# Design review of a minibinder against a Microbispora Wbl protein

A leucine near the target's C terminus offers a hydrophobic side chain from a helix at the binding site. The target is a 4Fe-4S Wbl-type domain-containing protein from Microbispora, and the binder is a 63-residue minibinder.

Target sequence: MAQADSGCPGLHVAPEQPEHVAIRWMRETRRSVRARVMAHTCDHCALLAYELCASGGLLFVRRTDRTDKRPEVRETERLPDARARRLWTDLLLGKAR

Starting binder: QFFDLSKFSDKQKIEYYDYAFDLGLEATENFRQGLVGPGVVSLAEFFRRLDALYERLRRENQQ

Backbone model:
């Protein structure tokens, strides 16, 4: 669980599985400004929040890391729909992180 | 593990991932609307329903 004592109904990523696949997190690009957010995890209970974004017919995942004072934003490459759907699901399940 | 798909066919994996994705979208929208209650897709209901699909697919492989 991303948190220990929440009754929050929002989506949270499950704990990383032992054999999870590492996601390639890249620097945020300027074109992400126009991206539509299709799905997101809760950003109240955890320091890392995730958004599934759509832009130009492709999808990508955006991670906001609030561990430090200044949030650090990273994103995946743009992916075709089927691959992005699997990545998003695997992220939620802890199969990818 | 309920999330181990290695024994599923490609068709079963597609069904699983399509269902999981749609359920996650529903959970996001329910959260946005502040919907709560029995049967409302939230974090717990998301995993419960996905586990149910996993078990159904696993049983199909035993036949």

That leucine is L93. The binder's first helix runs past it to the target strand carrying A39 and H40, while its second helix reaches the target loop from P9 to H12. Every structure here is computed, and every statement about binding rests on a prediction rather than a measurement. Each variant is built on the best design so far and compared with it, and its changes are carried forward only where stated.

1. F3R+F21Q. Binder F3, in the opening loop, rests against target Q17, L93 and K95 and hydrogen-bonds to K95 through its backbone, while F21 in helix 1 meets target L52, R85 and W88. Predicted binding is far weaker. The model cannot place this variant reliably. Lost aromatic packing is a likely cause, though either change could be responsible.

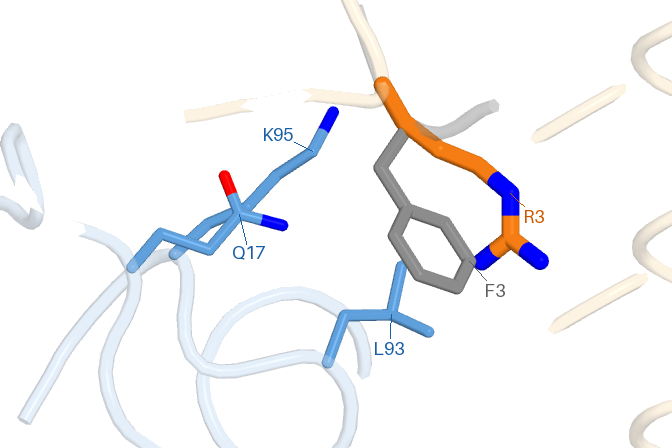
F3R overlaid on the earlier pose, with the old side chain gray, the new one orange and target Q17, L93 and K95 blue. Throughout, dashed lines are the polar contacts of just the one model drawn; the discussion ignores those that don't recur across predictions.

2. D22N+F31D. In binder helix 1, D22 grazes target R85, and F31 lies against target P9, G10 and H40. The variant is much less likely to bind, by the model, and has no dependable pose. Trading a well-packed ring for a carboxylate seems the costlier change, but the pair does not isolate it.

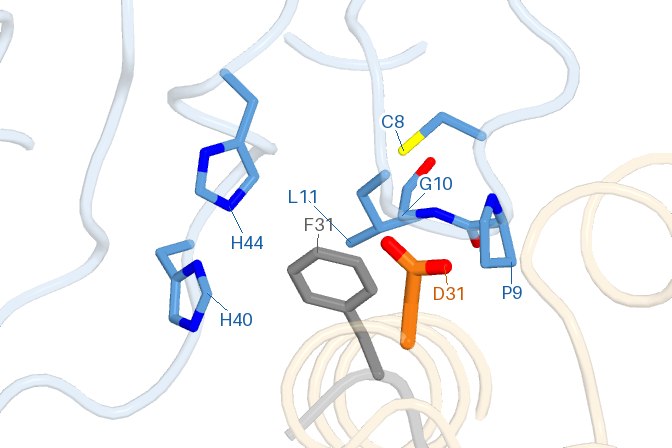
F31D on the earlier pose, with target C8, P9, G10, L11, H40 and H44.

3. A20R+L50H. Binder A20 in helix 1 touches target T89, and L50 in helix 2 touches target L93. Predicted affinity decreases sharply, and no clear binding arrangement emerges. Arginine may crowd a close approach between helices, and histidine may be too polar a partner for leucine.

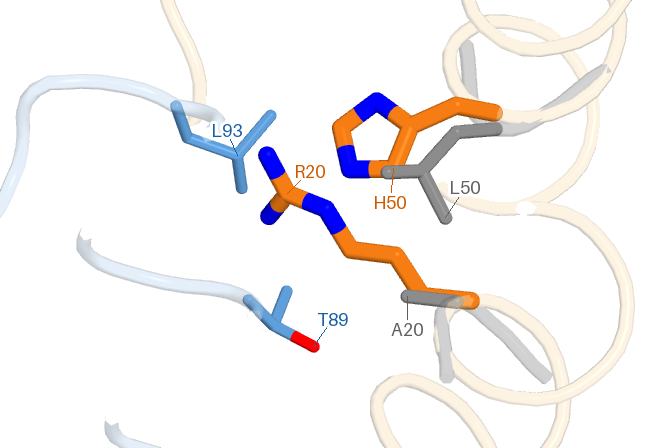
A20R+L50H on the earlier pose, with target T89 and L93.

4. F31L. This change replaces the binder ring that covers target P9, G10 and H40. It is predicted to impair binding severely, leaving the pose uncertain. Since leucine is also hydrophobic, this patch probably needs the breadth or flatness of an aromatic ring.

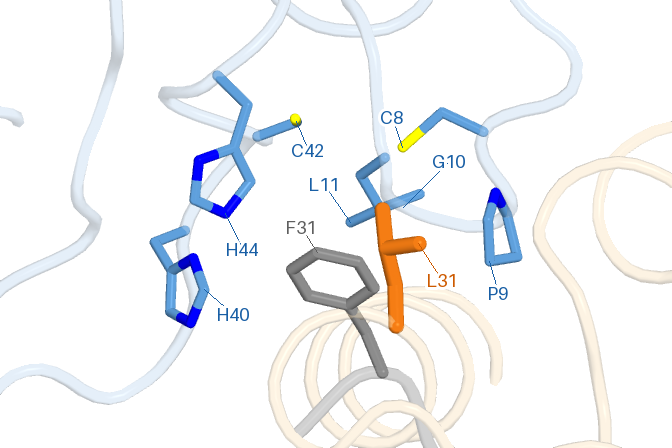
F31L on the earlier pose, with target P9, G10, H40 and their neighbors.

5. L5K+R32I. Binder L5, in the opening loop, brushes target K95, and R32 in helix 1 lightly contacts target V37, M38 and H40. The variant is expected to be a much weaker binder, and its placement is unresolved. Such light contacts do not readily explain the loss, although lysine near target K95 could be repelled.

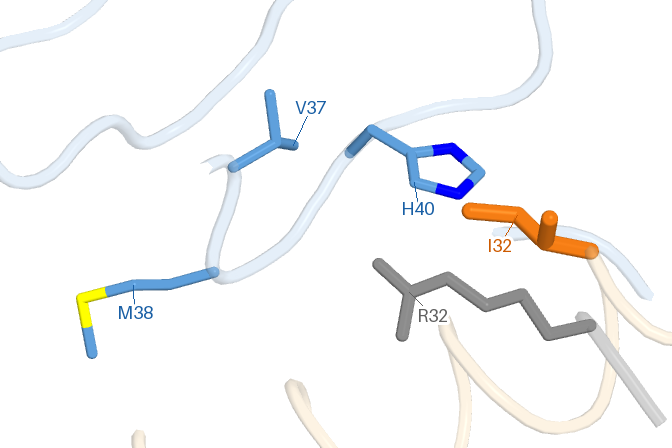
R32I on the earlier pose, with target V37, M38 and H40.

6. Y16F. Binder Y16 in helix 1 leans on target L93. Predicted affinity increases greatly, and the change is carried forward. F16 keeps that contact, and binder F2 now meets target Q17, while binder F3 and A20 lose their packing against target K95 and T89, respectively. Removing the hydroxyl plausibly avoids the cost of burying a polar group beside leucine.

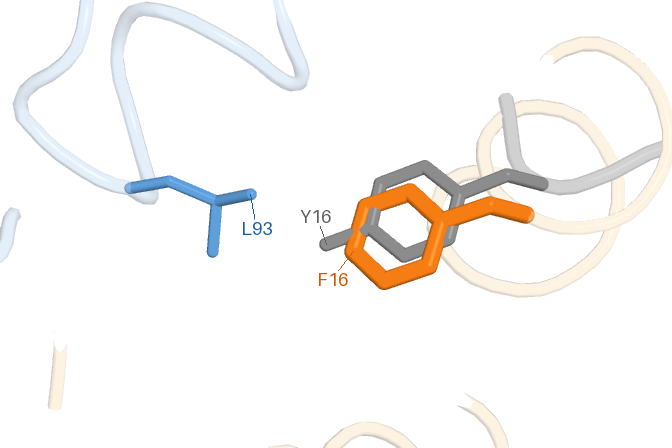
Y16F beside target L93.

7. F31D. Aspartate again replaces the binder ring over target P9, G10 and H40, now alone and with F16 present. Predicted binding is weaker. D31 reaches only G10, which suggests that a short, charged side chain cannot cover the proline and histidine rings.

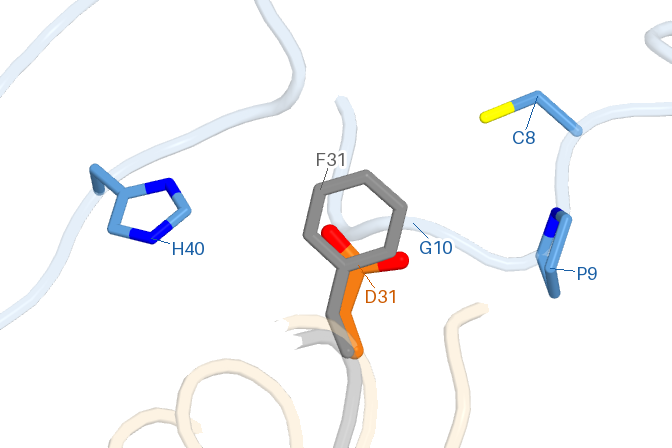
F31D with target C8, P9, G10 and H40.

8. S42T+F46Y. Binder S42, in the loop before helix 2, touches target P9, and F46 within that helix touches target L93. The pair is predicted to improve binding, and both changes are kept. T42 stays on P9, Y46 contacts target L11, and binder L50 leaves L93. An added methyl near the proline or the ring's new partner could account for the gain.

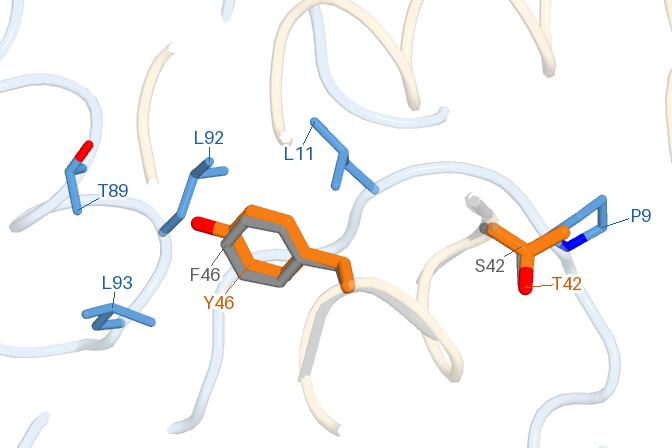
S42T+F46Y with target P9, L11, T89, L92 and L93.

9. R32F+A44I. Binder R32 now lies against target H40 and hydrogen-bonds to it and to the target V37 backbone, whereas A44 in helix 2 has no consistent partner. By the model, this variant is far less likely to bind. No reliable complex is found. Phenylalanine cannot supply arginine's hydrogen bonds, a plausible cause, although the bulkier I44 may contribute.

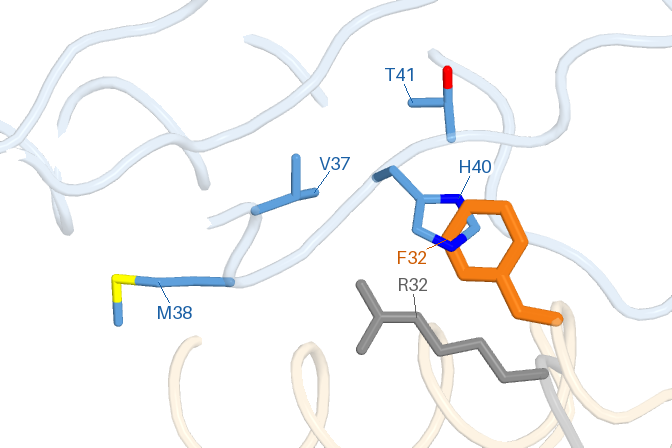
R32F on the earlier pose, with target V37, M38, H40 and T41.

10. L43S+A44V. Binder L43 in helix 2 contacts target L11 and H12 and shares a backbone-to-backbone hydrogen bond with target P9; its neighbor A44 makes no lasting contact. Predicted affinity is about the same, so the pair is not kept. S43 retains the P9 bond and L11 contact and bonds to the H12 backbone, while V44 skims target D5. Packing is both gained and lost elsewhere, and the effects may cancel.

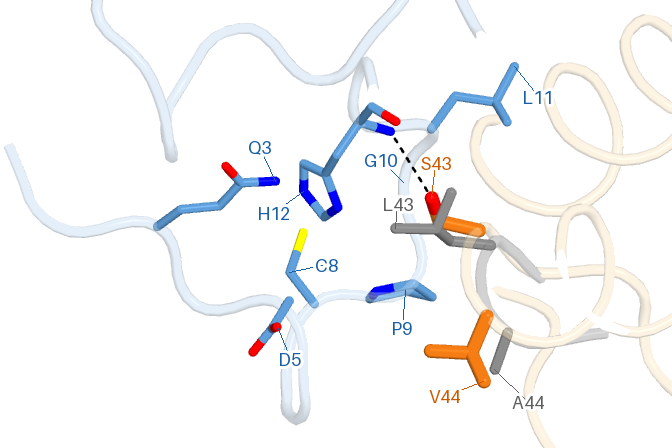
L43S+A44V with target D5, P9, L11, H12 and nearby residues.

11. F2N+L43N. Binder F2, in the opening loop, rests on target Q17, and L43 sits along target P9, L11 and H12. The variant is expected to be a stronger binder and becomes the best design so far. Both asparagines preserve those contacts; the N2 backbone adds a hydrogen bond to Q17, and N43 adds one to the H12 backbone. Binder A20, Y46 and F47 pick up target T89, L92 and A14, respectively. Asparagine may help by combining packing with hydrogen bonding, but neither change is isolated, and variant 10 made much the same new contacts without benefit.

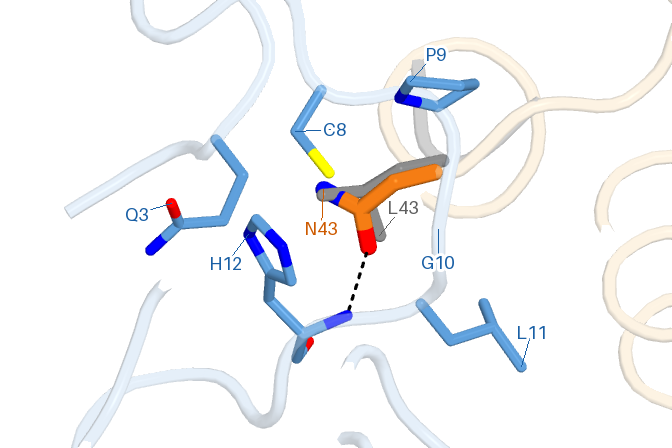
L43N with target Q3, C8, P9, G10, L11 and H12.

12. G24Y. Binder G24 in helix 1 only just reaches target L11. Predicted binding is much weaker. Y24 contacts target L11, A39, W88 and L92 and hydrogen-bonds to the H40 backbone, but binder T28 loses its own bond to that backbone and its packing with A39 and H40. Despite its new contacts, the ring probably wedges apart surfaces that fit closely around glycine.

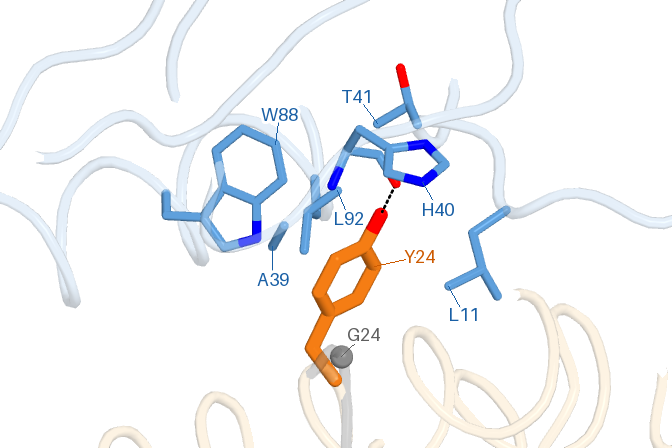
G24Y with target L11, A39, H40, T41, W88 and L92.

13. Y17L+F31E. Binder Y17 in helix 1 spans target R86, T89 and D90 and hydrogen-bonds to D90, while F31 covers target P9, G10 and H40. Predicted affinity decreases. L17 retains only R86 and E31 only G10; binder R32 also loses its hydrogen bonds, and A20 leaves target T89. Removing either ring could explain the decline.

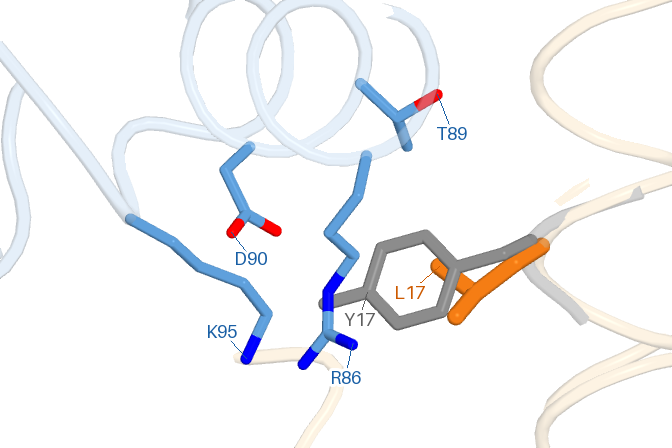
Y17L with target R86, T89, D90 and K95.

14. N2S. Binder N2 lies against target Q17 and bonds to it through the binder backbone. Predicted binding is essentially unchanged, and N2 stays. Serine keeps the hydrogen bond without the packing, suggesting that this packing contributes little.

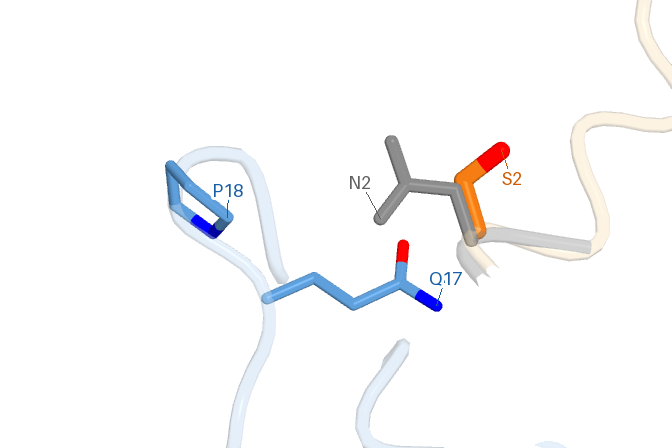
N2S with target Q17 and P18.

15. T42L+Y46F. Binder T42 touches target P9, and Y46 touches target L11 and L92. Together the changes are predicted to impair binding greatly. L42 contacts target P9 and G10 and takes over the P9 backbone bond from binder N43, while binder R32 loses its bond to target H40. F46 keeps its partners and adds target L93. A shifted loop may be the cost, although the missing hydroxyl could matter too.

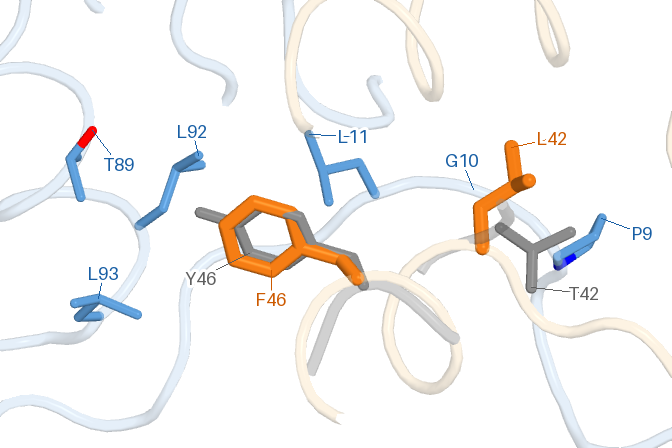
T42L+Y46F with target P9, G10, L11, T89, L92 and L93.

16. N2D. This change puts a negative charge where binder N2 has its packing and backbone bond with target Q17. The variant is about as likely to bind, by the model, and is not adopted. D2 loses the bond and makes only glancing contact with Q17, so even that bond appears dispensable.

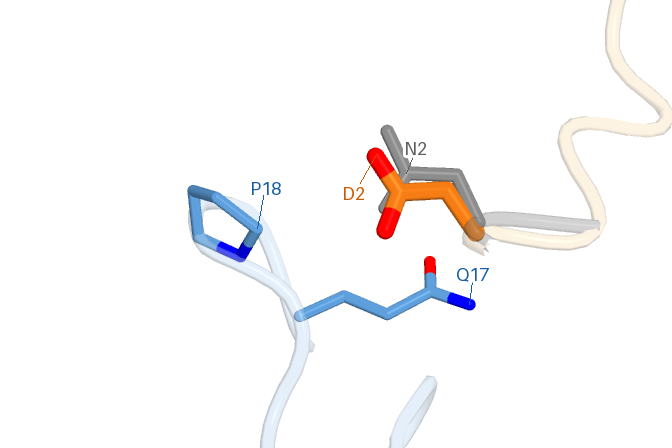
N2D with target Q17 and P18.

17. F16D+A44S. Binder F16 sits against target L93, while A44 has no regular contact with the target. Predicted affinity decreases steeply, and the model settles on no trustworthy pose. A carboxylate beside L93 is the likelier cause, consistent with the nonpolar preference seen in variant 6, though A44S is not tested alone.

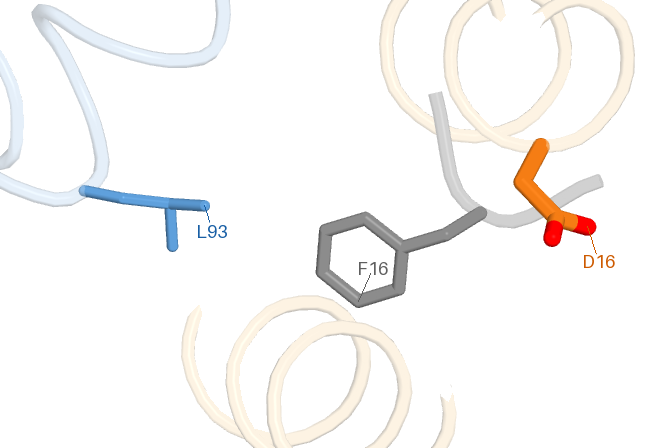
F16D on the earlier pose, with target L93.

18. F31Y. A hydroxyl is added to the binder ring facing target P9, G10 and H40. Predicted affinity holds roughly level, and F31 is retained. Y31 preserves the packing and hydrogen-bonds to target H44. The ring seems to be what matters, with the new bond perhaps only repaying the hydroxyl's lost contact with water.

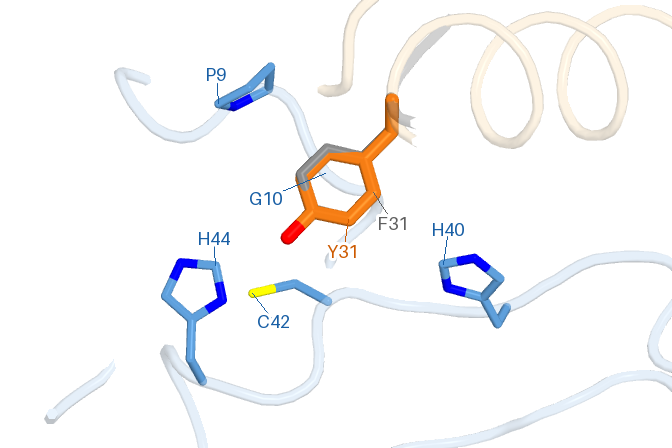
F31Y with target P9, G10, H40, C42 and H44.

19. F3L+N43M. Binder F3 contacts target L93 and bonds through its backbone to target K95, while N43 contacts target L11 and H12 and bonds to the P9 and H12 backbones. This variant is expected to be a weaker binder. L3 keeps the K95 bond but loses L93, and M43 gives up the H12 bond while keeping its other contacts. Either loss could underlie the result.

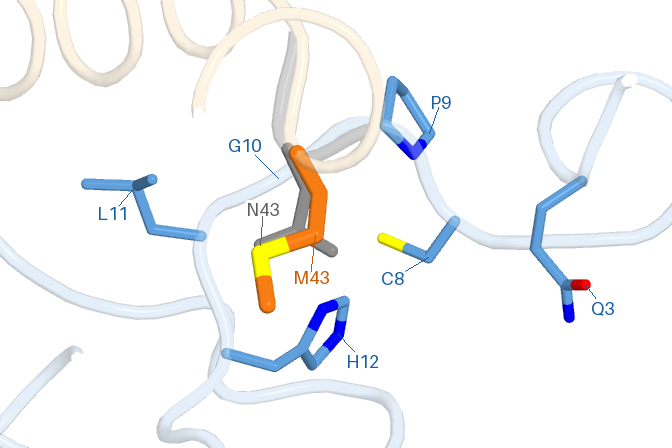
N43M with target Q3, C8, P9, G10, L11 and H12.

The best design overall is variant 11, which carries F2N+Y16F+S42T+L43N+F46Y. Its predicted binding is far stronger than that of the starting design, and its interface is modelled with confidence.

Final binder: QNFDLSKFSDKQKIEFYDYAFDLGLEATENFRQGLVGPGVVTNAEYFRRLDALYERLRRENQQ

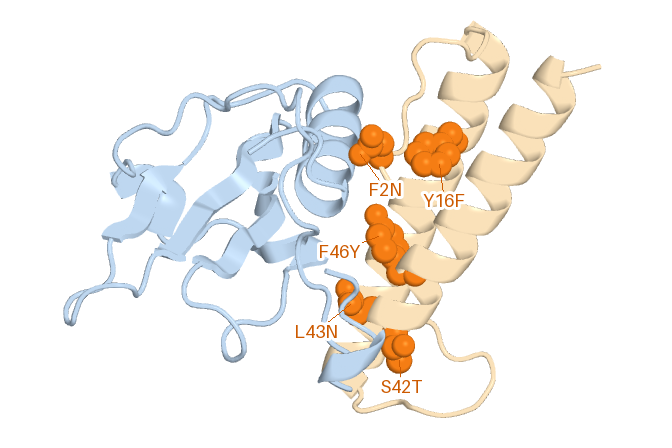
The whole final complex, with the target pale blue, the binder pale orange and the side chains that differ from the start as orange spheres.

The predictions favor a binder that surrounds target L93 with nonpolar rings, here F3, F16 and F47, with the clearest evidence for phenylalanine over tyrosine at position 16. They also favor phenylalanine or tyrosine at binder position 31, over target P9, G10 and H40, and glycine over a bulky ring at 24, which appears to let binder T28 reach the target strand.

Other preferences rest on paired changes and are less certain. Binder Y17, a small A20 and F21 suit the target helix from R85 to D90, and binder R32 supplies hydrogen bonds to target V37 and H40. Along the target loop from P9 to H12, the favored binder combination is T42, N43 and Y46. Binder position 2 accepts asparagine, serine or aspartate about equally.

The predictions argue against charged side chains facing target L93, leucine or acidic residues at binder position 31, and added bulk that makes new contacts by displacing existing hydrogen bonds.